# A nanobody interface with a Halomonas ComE-like protein

The target was a ComE-like DNA-binding protein from Halomonas, with the sequence: MASQARDCIDLNSASVERLDELPHVGPARAEDIVRGRPWASPDELTRIGGIGSGRFEDIQESGLLCR

The starting binder was a nanobody (VHH), with the sequence: QVQLQESGGGLVQPGGSLRLSCIASGRTSSIDLVGWFRQVPGKERTFVSGIKWDDGSTYYVNSVKGRFTISRDRAKNTVYLQMNSLKPEDTAVYYCAARDGEELDGYWGQGTQVTVSS

A model of the two together, with the target as the first chain:
Amino acid sequence: MASQARDCIDLNSASVERLDELPHVGPARAEDIVRGRPWASPDELTRIGGIGSGRFEDIQESGLLCR
Amino acid sequence: QVQLQESGGGLVQPGGSLRLSCIASGRTSSIDLVGWFRQVPGKERTFVSGIKWDDGSTYYVNSVKGRFTISRDRAKNTVYLQMNSLKPEDTAVYYCAARDGEELDGYWGQGTQVTVSS
């Protein structure tokens, strides 16, 4: 069953649990996202260790992030 | 290690303007992004606008594009948010935030209230 909560994932406000739903983002990277707030745009995620341009594109193509 | 002090909030009529200021002090040499967030009671803080410290690139949430302008004065370690054509929906507490790129640590100011009401 598809999720009925169609909220996008906001890098600046989402819980670690929501962030963990992003491709290539497990608990450790989700915590890095929280620690590194604020984020001006999603492409800044490449500052996080293990998220290079390829993994960032996967995250962006997932369509899960708020614009 | 970094302290942020906001100012410039207030009460304004719809269509009016305000300019927010955020002065950064302390160990600011590694700050790479400064931005503004806003929060309505009972809701999460949401991104409004940001500016990259090194190259001056600016970022805006769609709802404020064309109405808000972020700028910086590097000599004064100050970031400004010029808010024009204000709407009741812009009513919130506005927080200045800074990111330390070296540590991935965020710093936040105390907030300044902006109220847009007729």
């Amino acid at each position: 069953m598809a999720s009925q909560a169609r909220d996008c994932i906001d890098l600046n406000s989402a819980s670690v649990e929501r962030l963990d739903e992003l491709p290539h983002v497990g608990p450790a990277r989700a915590e890095d996202i929280v620690r590194g707030r604020p984020w001006a745009s999603p492409d800044e995620l490449t500052r996080i260790g293990g998220i290079g341009s390829g993994r960032f594109e996967d995250i962006q193509e997932s369509g899960l992030l708020c614009r | 290690q970094v302290q942020l002090q906001e100012s410039g909030g207030g009460l304004v009529q719809p269509g009016g303007s305000l300019r927010l200021s955020c002065i950064a002090s302390g160990r600011t040499s590694s700050i790479d992004l400064v931005g503004w967030f806003r929060q309505v009671p009972g809701k999460e803080r949401t991104f409004v606008s940001g500016i990259k410290w090194d190259d001056g690139s600016t970022y805006y949430v769609n709802s404020v594009k064309g109405r808000f302008t972020i700028s910086r004065d590097r000599a004064k370690n100050t970031v400004y948010l010029q808010m024009n054509s204000l709407k009741p929906e812009d009513t919130a507490v506005y927080y200045c935030a800074a990111r330390d790129g070296e540590e991935l640590d965020g710093y936040w100011g105390q907030g300044t209230q902006v109220t847009v009401s007729s």

Residues are numbered sequentially along each chain, not by an antibody scheme. All structures and binding effects were computed, with a model judging each interface, and none was measured.

The site centred on the target loop P38, W39 and A40, flanked by helical residues R35 and G36 on one side and E44 and R47 on the other. Binder L33, in CDR1, lay against all three loop residues. In CDR2, Y59 rested on target A40 and S41, and K52 formed a salt bridge with target E44. CDR3 contributed A97, R99, L104 and G106, reaching from target R35 to R47. The framework also took part: binder F37 met target N12 and P38, binder F47 met target A40, and the binder's own E44 met target S13. This design served as the initial running best.

## CDR3 and CDR2 around the P38 loop

The first mutant carried A97F, in CDR3, and its binding was predicted to be poorer than that of the starting design. The alanine's methyl group had sat against the ring of target P38, whereas with phenylalanine the model could not place the binder reliably. A benzyl group may have needed more room than this position offered.

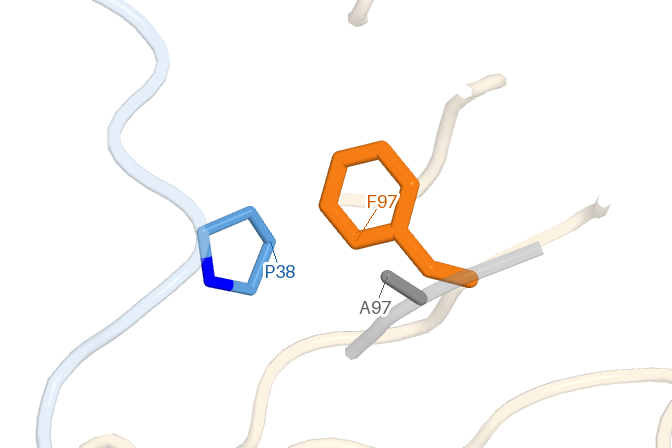
A97F beside target P38, with the old side chain in gray, the new one in orange and the target in blue. Dashes in these pictures mark polar contacts in a single prediction; a bond that most other predictions lack is treated as absent in the text.

With R99E, also in CDR3, predicted engagement with the target faded. The arginine had formed a salt bridge with target E44, hydrogen-bonded to the backbone of P38, and leaned on P38 and R47. No dependable pose emerged for the mutant. Glutamate removed the like-charge pairing with target R47, but it is shorter and would probably be repelled by target E44.

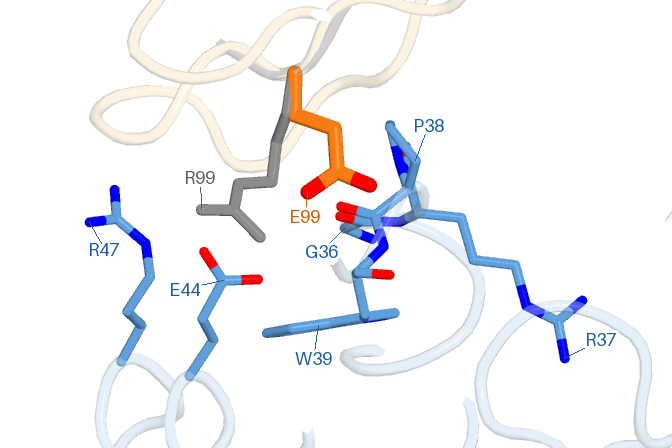
R99E, laid onto the earlier design's pose, with target P38, E44 and R47 among the residues shown.

When the CDR3 change G101P was assessed, the computed effect was inconsequential. Glycine had only grazed target R47, while the proline mutant made a backbone hydrogen bond to it, and binder D105 gained a salt bridge with target R35. However, binder D32 approached the like-charged target E44, the K52 salt bridge opened, and binder E44 and A97 lost their packing. These gains and losses may have cancelled, and the change was not kept.

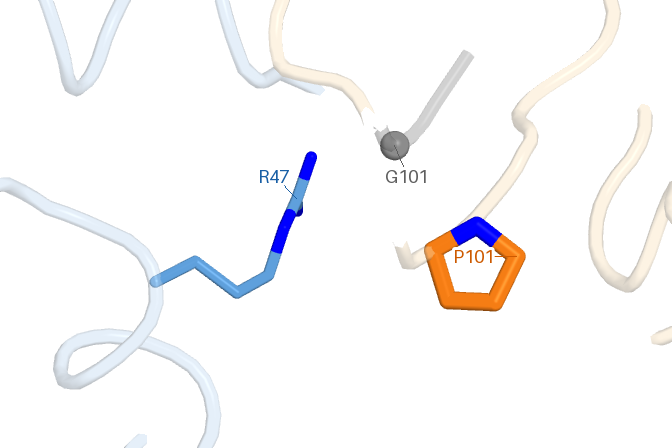
G101P beside target R47.

Against the running best, A97T gave weaker predicted binding. The alanine's contact with target P38 gave way to an uncertain pose. Threonine is only modestly larger, but it is branched and polar, so together with A97F the result suggested little tolerance for added bulk here.

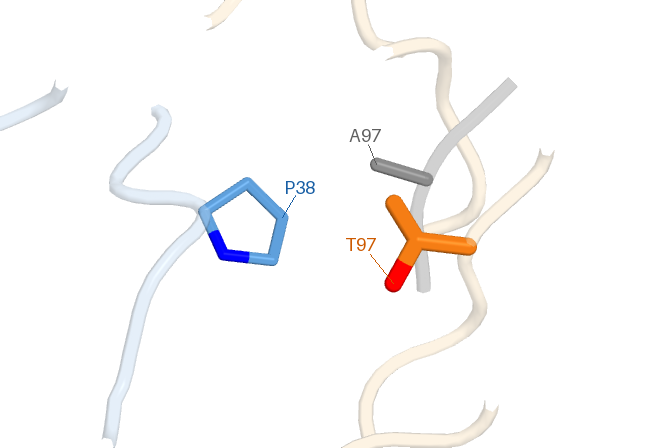
A97T beside target P38.

When Y59G was made in CDR2, binding was expected to be poorer. The tyrosine ring had covered target A40 and S41, and without it the model found no convincing arrangement. Glycine offers no side chain for packing and loosens the backbone, either of which could have mattered.

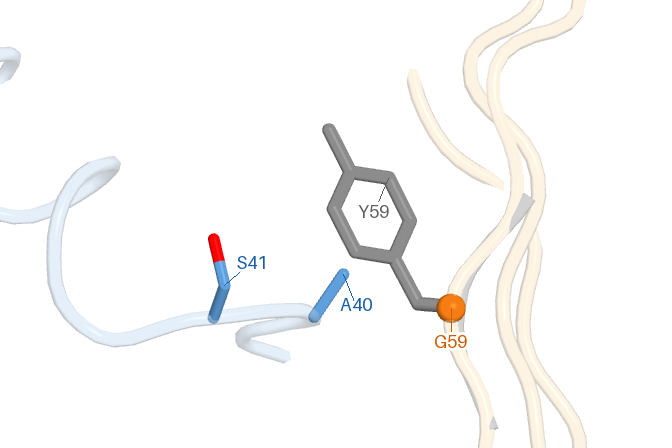
Y59G, laid onto the earlier design's pose, with target A40 and S41.

The L104V mutant's modelled engagement with the target diminished. This CDR3 leucine had rested on target G36, where the lack of a side chain lets a partner approach the backbone. The mutant could not be positioned with confidence, perhaps because valine, one carbon shorter, did not reach as far. The starting design remained the running best.

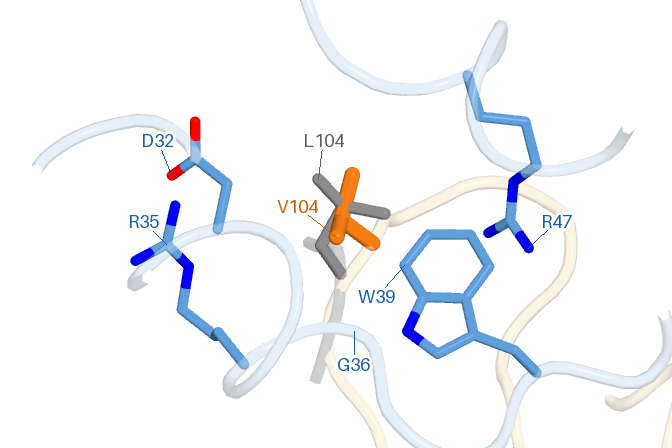
L104V with target D32, R35, G36, W39 and R47.

## CDR3 beside R35 and R47

On evaluation, the CDR3 change D105Q was predicted to be highly beneficial. Aspartate had only brushed target R35 and R37, whereas glutamine packed against R35. Its extra methylene and neutral amide may have suited lying along an arginine side chain, with no charged group to strip of water.

The framework contacts changed too: binder E44 moved from target S13 to S15, T46 settled on S13, and F47 gained a backbone hydrogen bond to S13. The binder lost the K52 salt bridge and the packing of A97 on target P38, so neither appeared essential. This mutant became the running best.

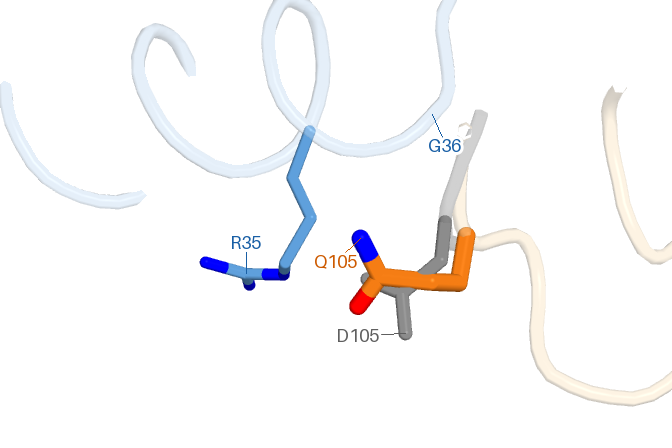
D105Q with target R35 and G36.

Compared with this new running best, L104F was computed to bind far more weakly. Binder L104 now lay against target W39 and R47, and phenylalanine touched the same residues, so the contacts did not explain the loss. A flat, rigid ring may simply have fitted less well than leucine.

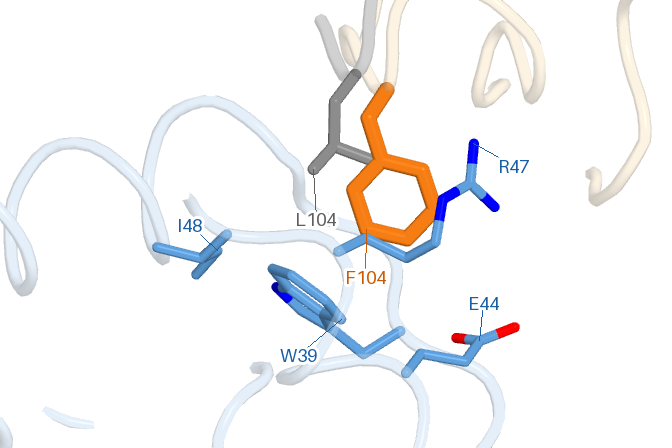
L104F with target W39, E44, R47 and I48.

## The CDRs across the central loop and its flanks

With L33P made in CDR1, binding was predicted to be much poorer. Proline retained leucine's contacts with target P38, W39 and A40, but the surroundings shifted. Binder K52 and A97 gained packing, while binder E44 and T46 left target S15 and S13, R99 stopped leaning on P38, and binder D32 neared the like-charged target E44. Proline restricts the backbone and lacks an amide hydrogen, which may have altered how the binder sat.

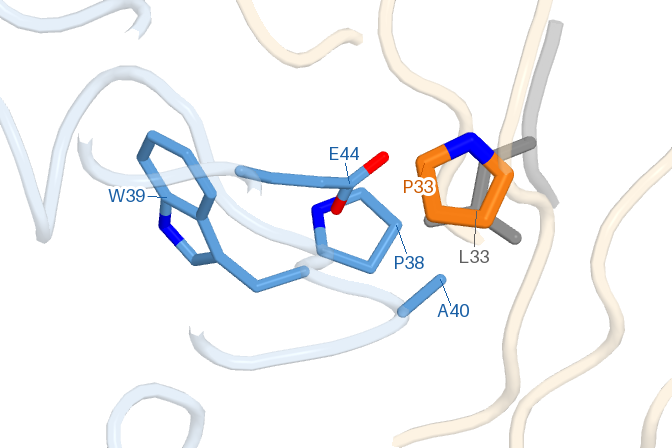
L33P with target P38, W39, A40 and E44.

For the mutant combining Y59L, A98V, R99W and L104E, predicted engagement fell sharply. Previously, Y59 had covered target A40, A98 had skimmed P38, R99 had paired with target E44, and L104 had lain on W39 and R47. The mutant had no reliable pose. Removing the arginine's charge and putting an acid at a hydrophobic contact were plausible causes, but the four effects could not be separated.

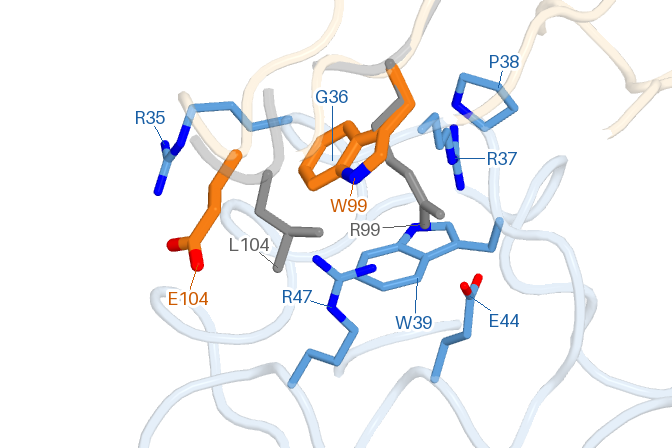
R99W and L104E, laid onto the earlier design's pose, with target R35 to W39, E44 and R47.

L33V, A97S, R99G and G101S were assessed together, and the computed verdict was strongly detrimental. L33 had spanned the target's central loop, A97 had lain at the edge of P38, R99 had bridged to target E44, and the G101 backbone had bonded to R47. The model settled on no clear complex. Losing the whole arginine side chain was a reasonable suspect, although no change was isolated.

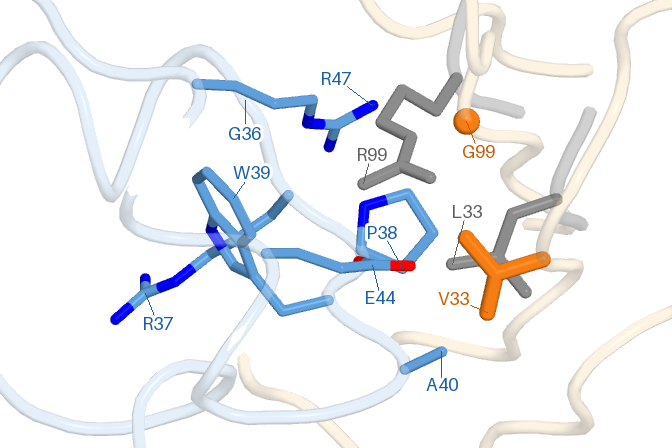
R99G and L33V with target G36 to A40, E44 and R47.

Set against the running best, Q105E was weaker in predicted binding. Both side chains lay on target R35, so the contacts alone gave no explanation. Because the two are nearly identical in shape, the result suggested that a neutral amide suited this position better than an acid, despite the neighbouring arginine. This agreed with the earlier replacement of aspartate, and glutamine stayed.

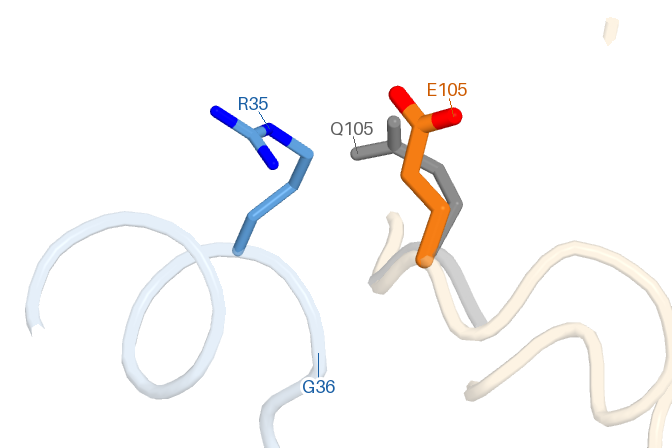
Q105E with target R35 and G36.

When L33Q was made, binding was predicted to be better. Glutamine kept the contacts with target P38 and A40 but gave up W39, which binder Y59 now reached. Binder K52 also settled on A40, although R99 lost its packing on P38 and binder D32 approached target E44. Position 33 apparently did not need a large hydrophobic group, and the gain may have come from closer CDR2 packing. L33Q joined D105Q in the running best.

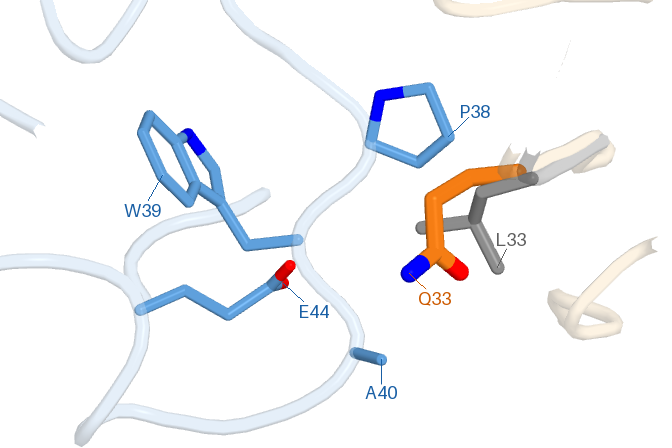
L33Q with target P38, W39, A40 and E44.

With Y59R, A97G, R99M and G106F together, modelled engagement dropped steeply. Y59 had covered target W39 and A40, A97 had made marginal contact with P38, R99 had paired with target E44, and G106 had bonded backbone to backbone with R35. No trustworthy pose remained. Methionine cannot form a salt bridge, and phenylalanine might obstruct a close backbone approach, but the loss could not be assigned to one change.

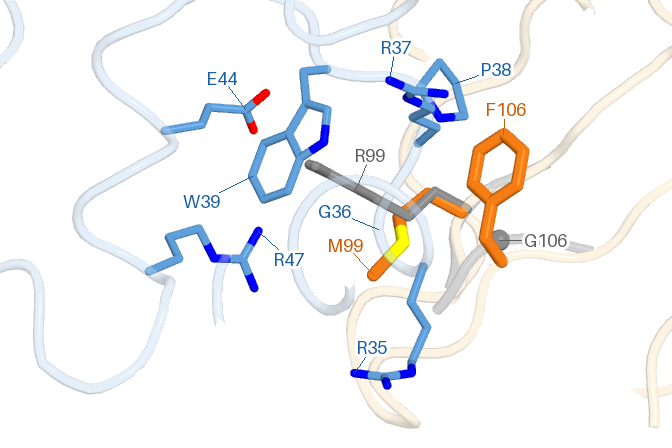
R99M and G106F, laid onto the earlier design's pose, with target R35 to W39, E44 and R47.

The combination of I31T, Q33V, K52I and Y59F, in CDR1 and CDR2, was judged beneficial to predicted binding. Position 31 made no persistent target contact before or after. V33 kept target P38 but released A40, I52 took over the lysine's contact with A40, and F59 covered W39 and A40 as tyrosine had. Binder D32 moved away from target E44, and R99 regained its packing on P38 while losing its G36 contact and its hydrogen bond to the P38 backbone.

Nonpolar side chains plausibly suited this largely nonpolar loop, although no single change could be credited. Valine's presence here also suggested that it had not, by itself, caused the loss in the mutant containing R99G. All four changes entered the running best.

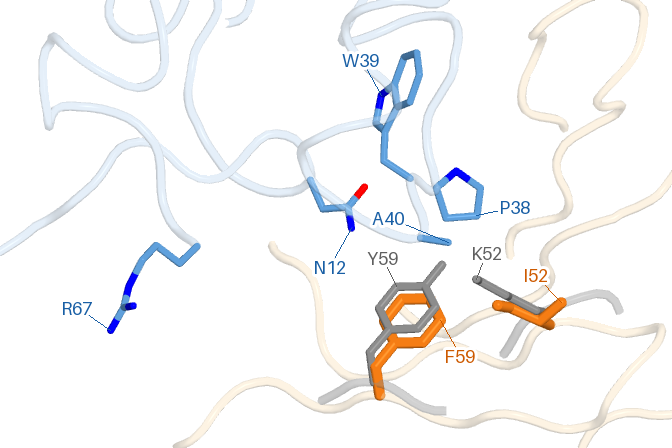
Y59F and K52I with target N12, P38, W39, A40 and R67.

Relative to that running best, the mutant with D32G, G101T, L104Y and Q105M was predicted to bind far more weakly. Binder position 32 lost its slight contact with target R47, and position 101 lost its backbone hydrogen bond to that residue. Y104 kept R47 but exchanged W39 for G36, and M105 lay on P38 instead of R35. The whole pose shifted: binder F47 moved onto target R37 and P38, F59 reached N12, V33 left P38, and F37 left N12 and R37. The changes seemed to have displaced the binder, with their individual shares unknown, and were not kept.

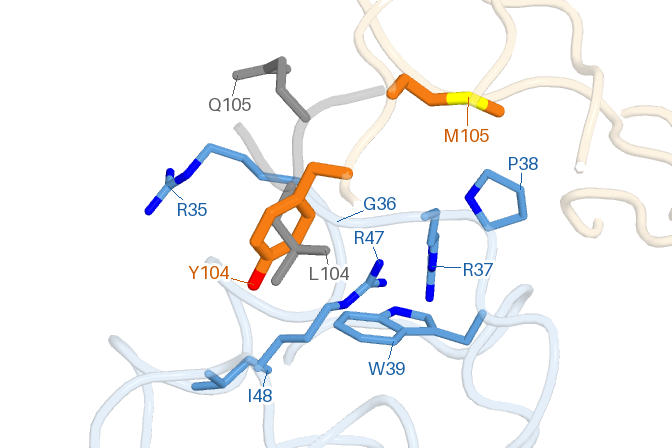
L104Y and Q105M with target R35 to W39, R47 and I48.

## The interface as a whole

The best design overall carried I31T, L33V, K52I, Y59F and D105Q. Its interface was modelled with confidence, and its predicted binding was far better than at the start.

Its sequence was: QVQLQESGGGLVQPGGSLRLSCIASGRTSSTDVVGWFRQVPGKERTFVSGIIWDDGSTFYVNSVKGRFTISRDRAKNTVYLQMNSLKPEDTAVYYCAARDGEELQGYWGQGTQVTVSS

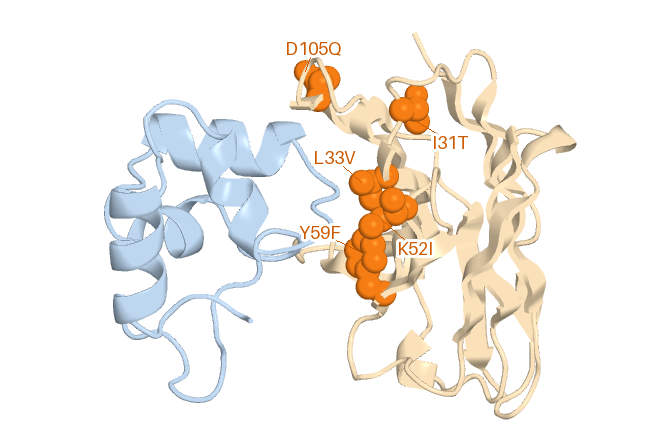
The whole final complex, with the target in pale blue, the binder in pale orange and the side chains that differ from the start as orange spheres.

The predictions favored a binder that covered target P38, W39 and A40 with nonpolar side chains: an aromatic ring at 59, with isoleucine at 52 and valine at 33 as part of the same set, although glutamine also served at 33. In CDR3 they favored a small alanine at 97, arginine at 99 facing target E44, leucine at 104 against W39 and R47, and neutral glutamine at 105 along R35. The backbones of binder G101 and G106 bonded to target R47 and R35. Framework residues F37, E44, T46 and F47, which were never varied, extended the interface over target N12, S13 and S15.

The predictions disfavored proline at 33, glycine at 59, added bulk at 97, an acid at 99 or 105, and either a shorter or an aromatic side chain at 104. Every mutant that replaced R99 fared worse, though only one changed it alone. Despite the site's many arginines, the modelled gains came with neutral side chains that packed against the target, and none came with added negative charge.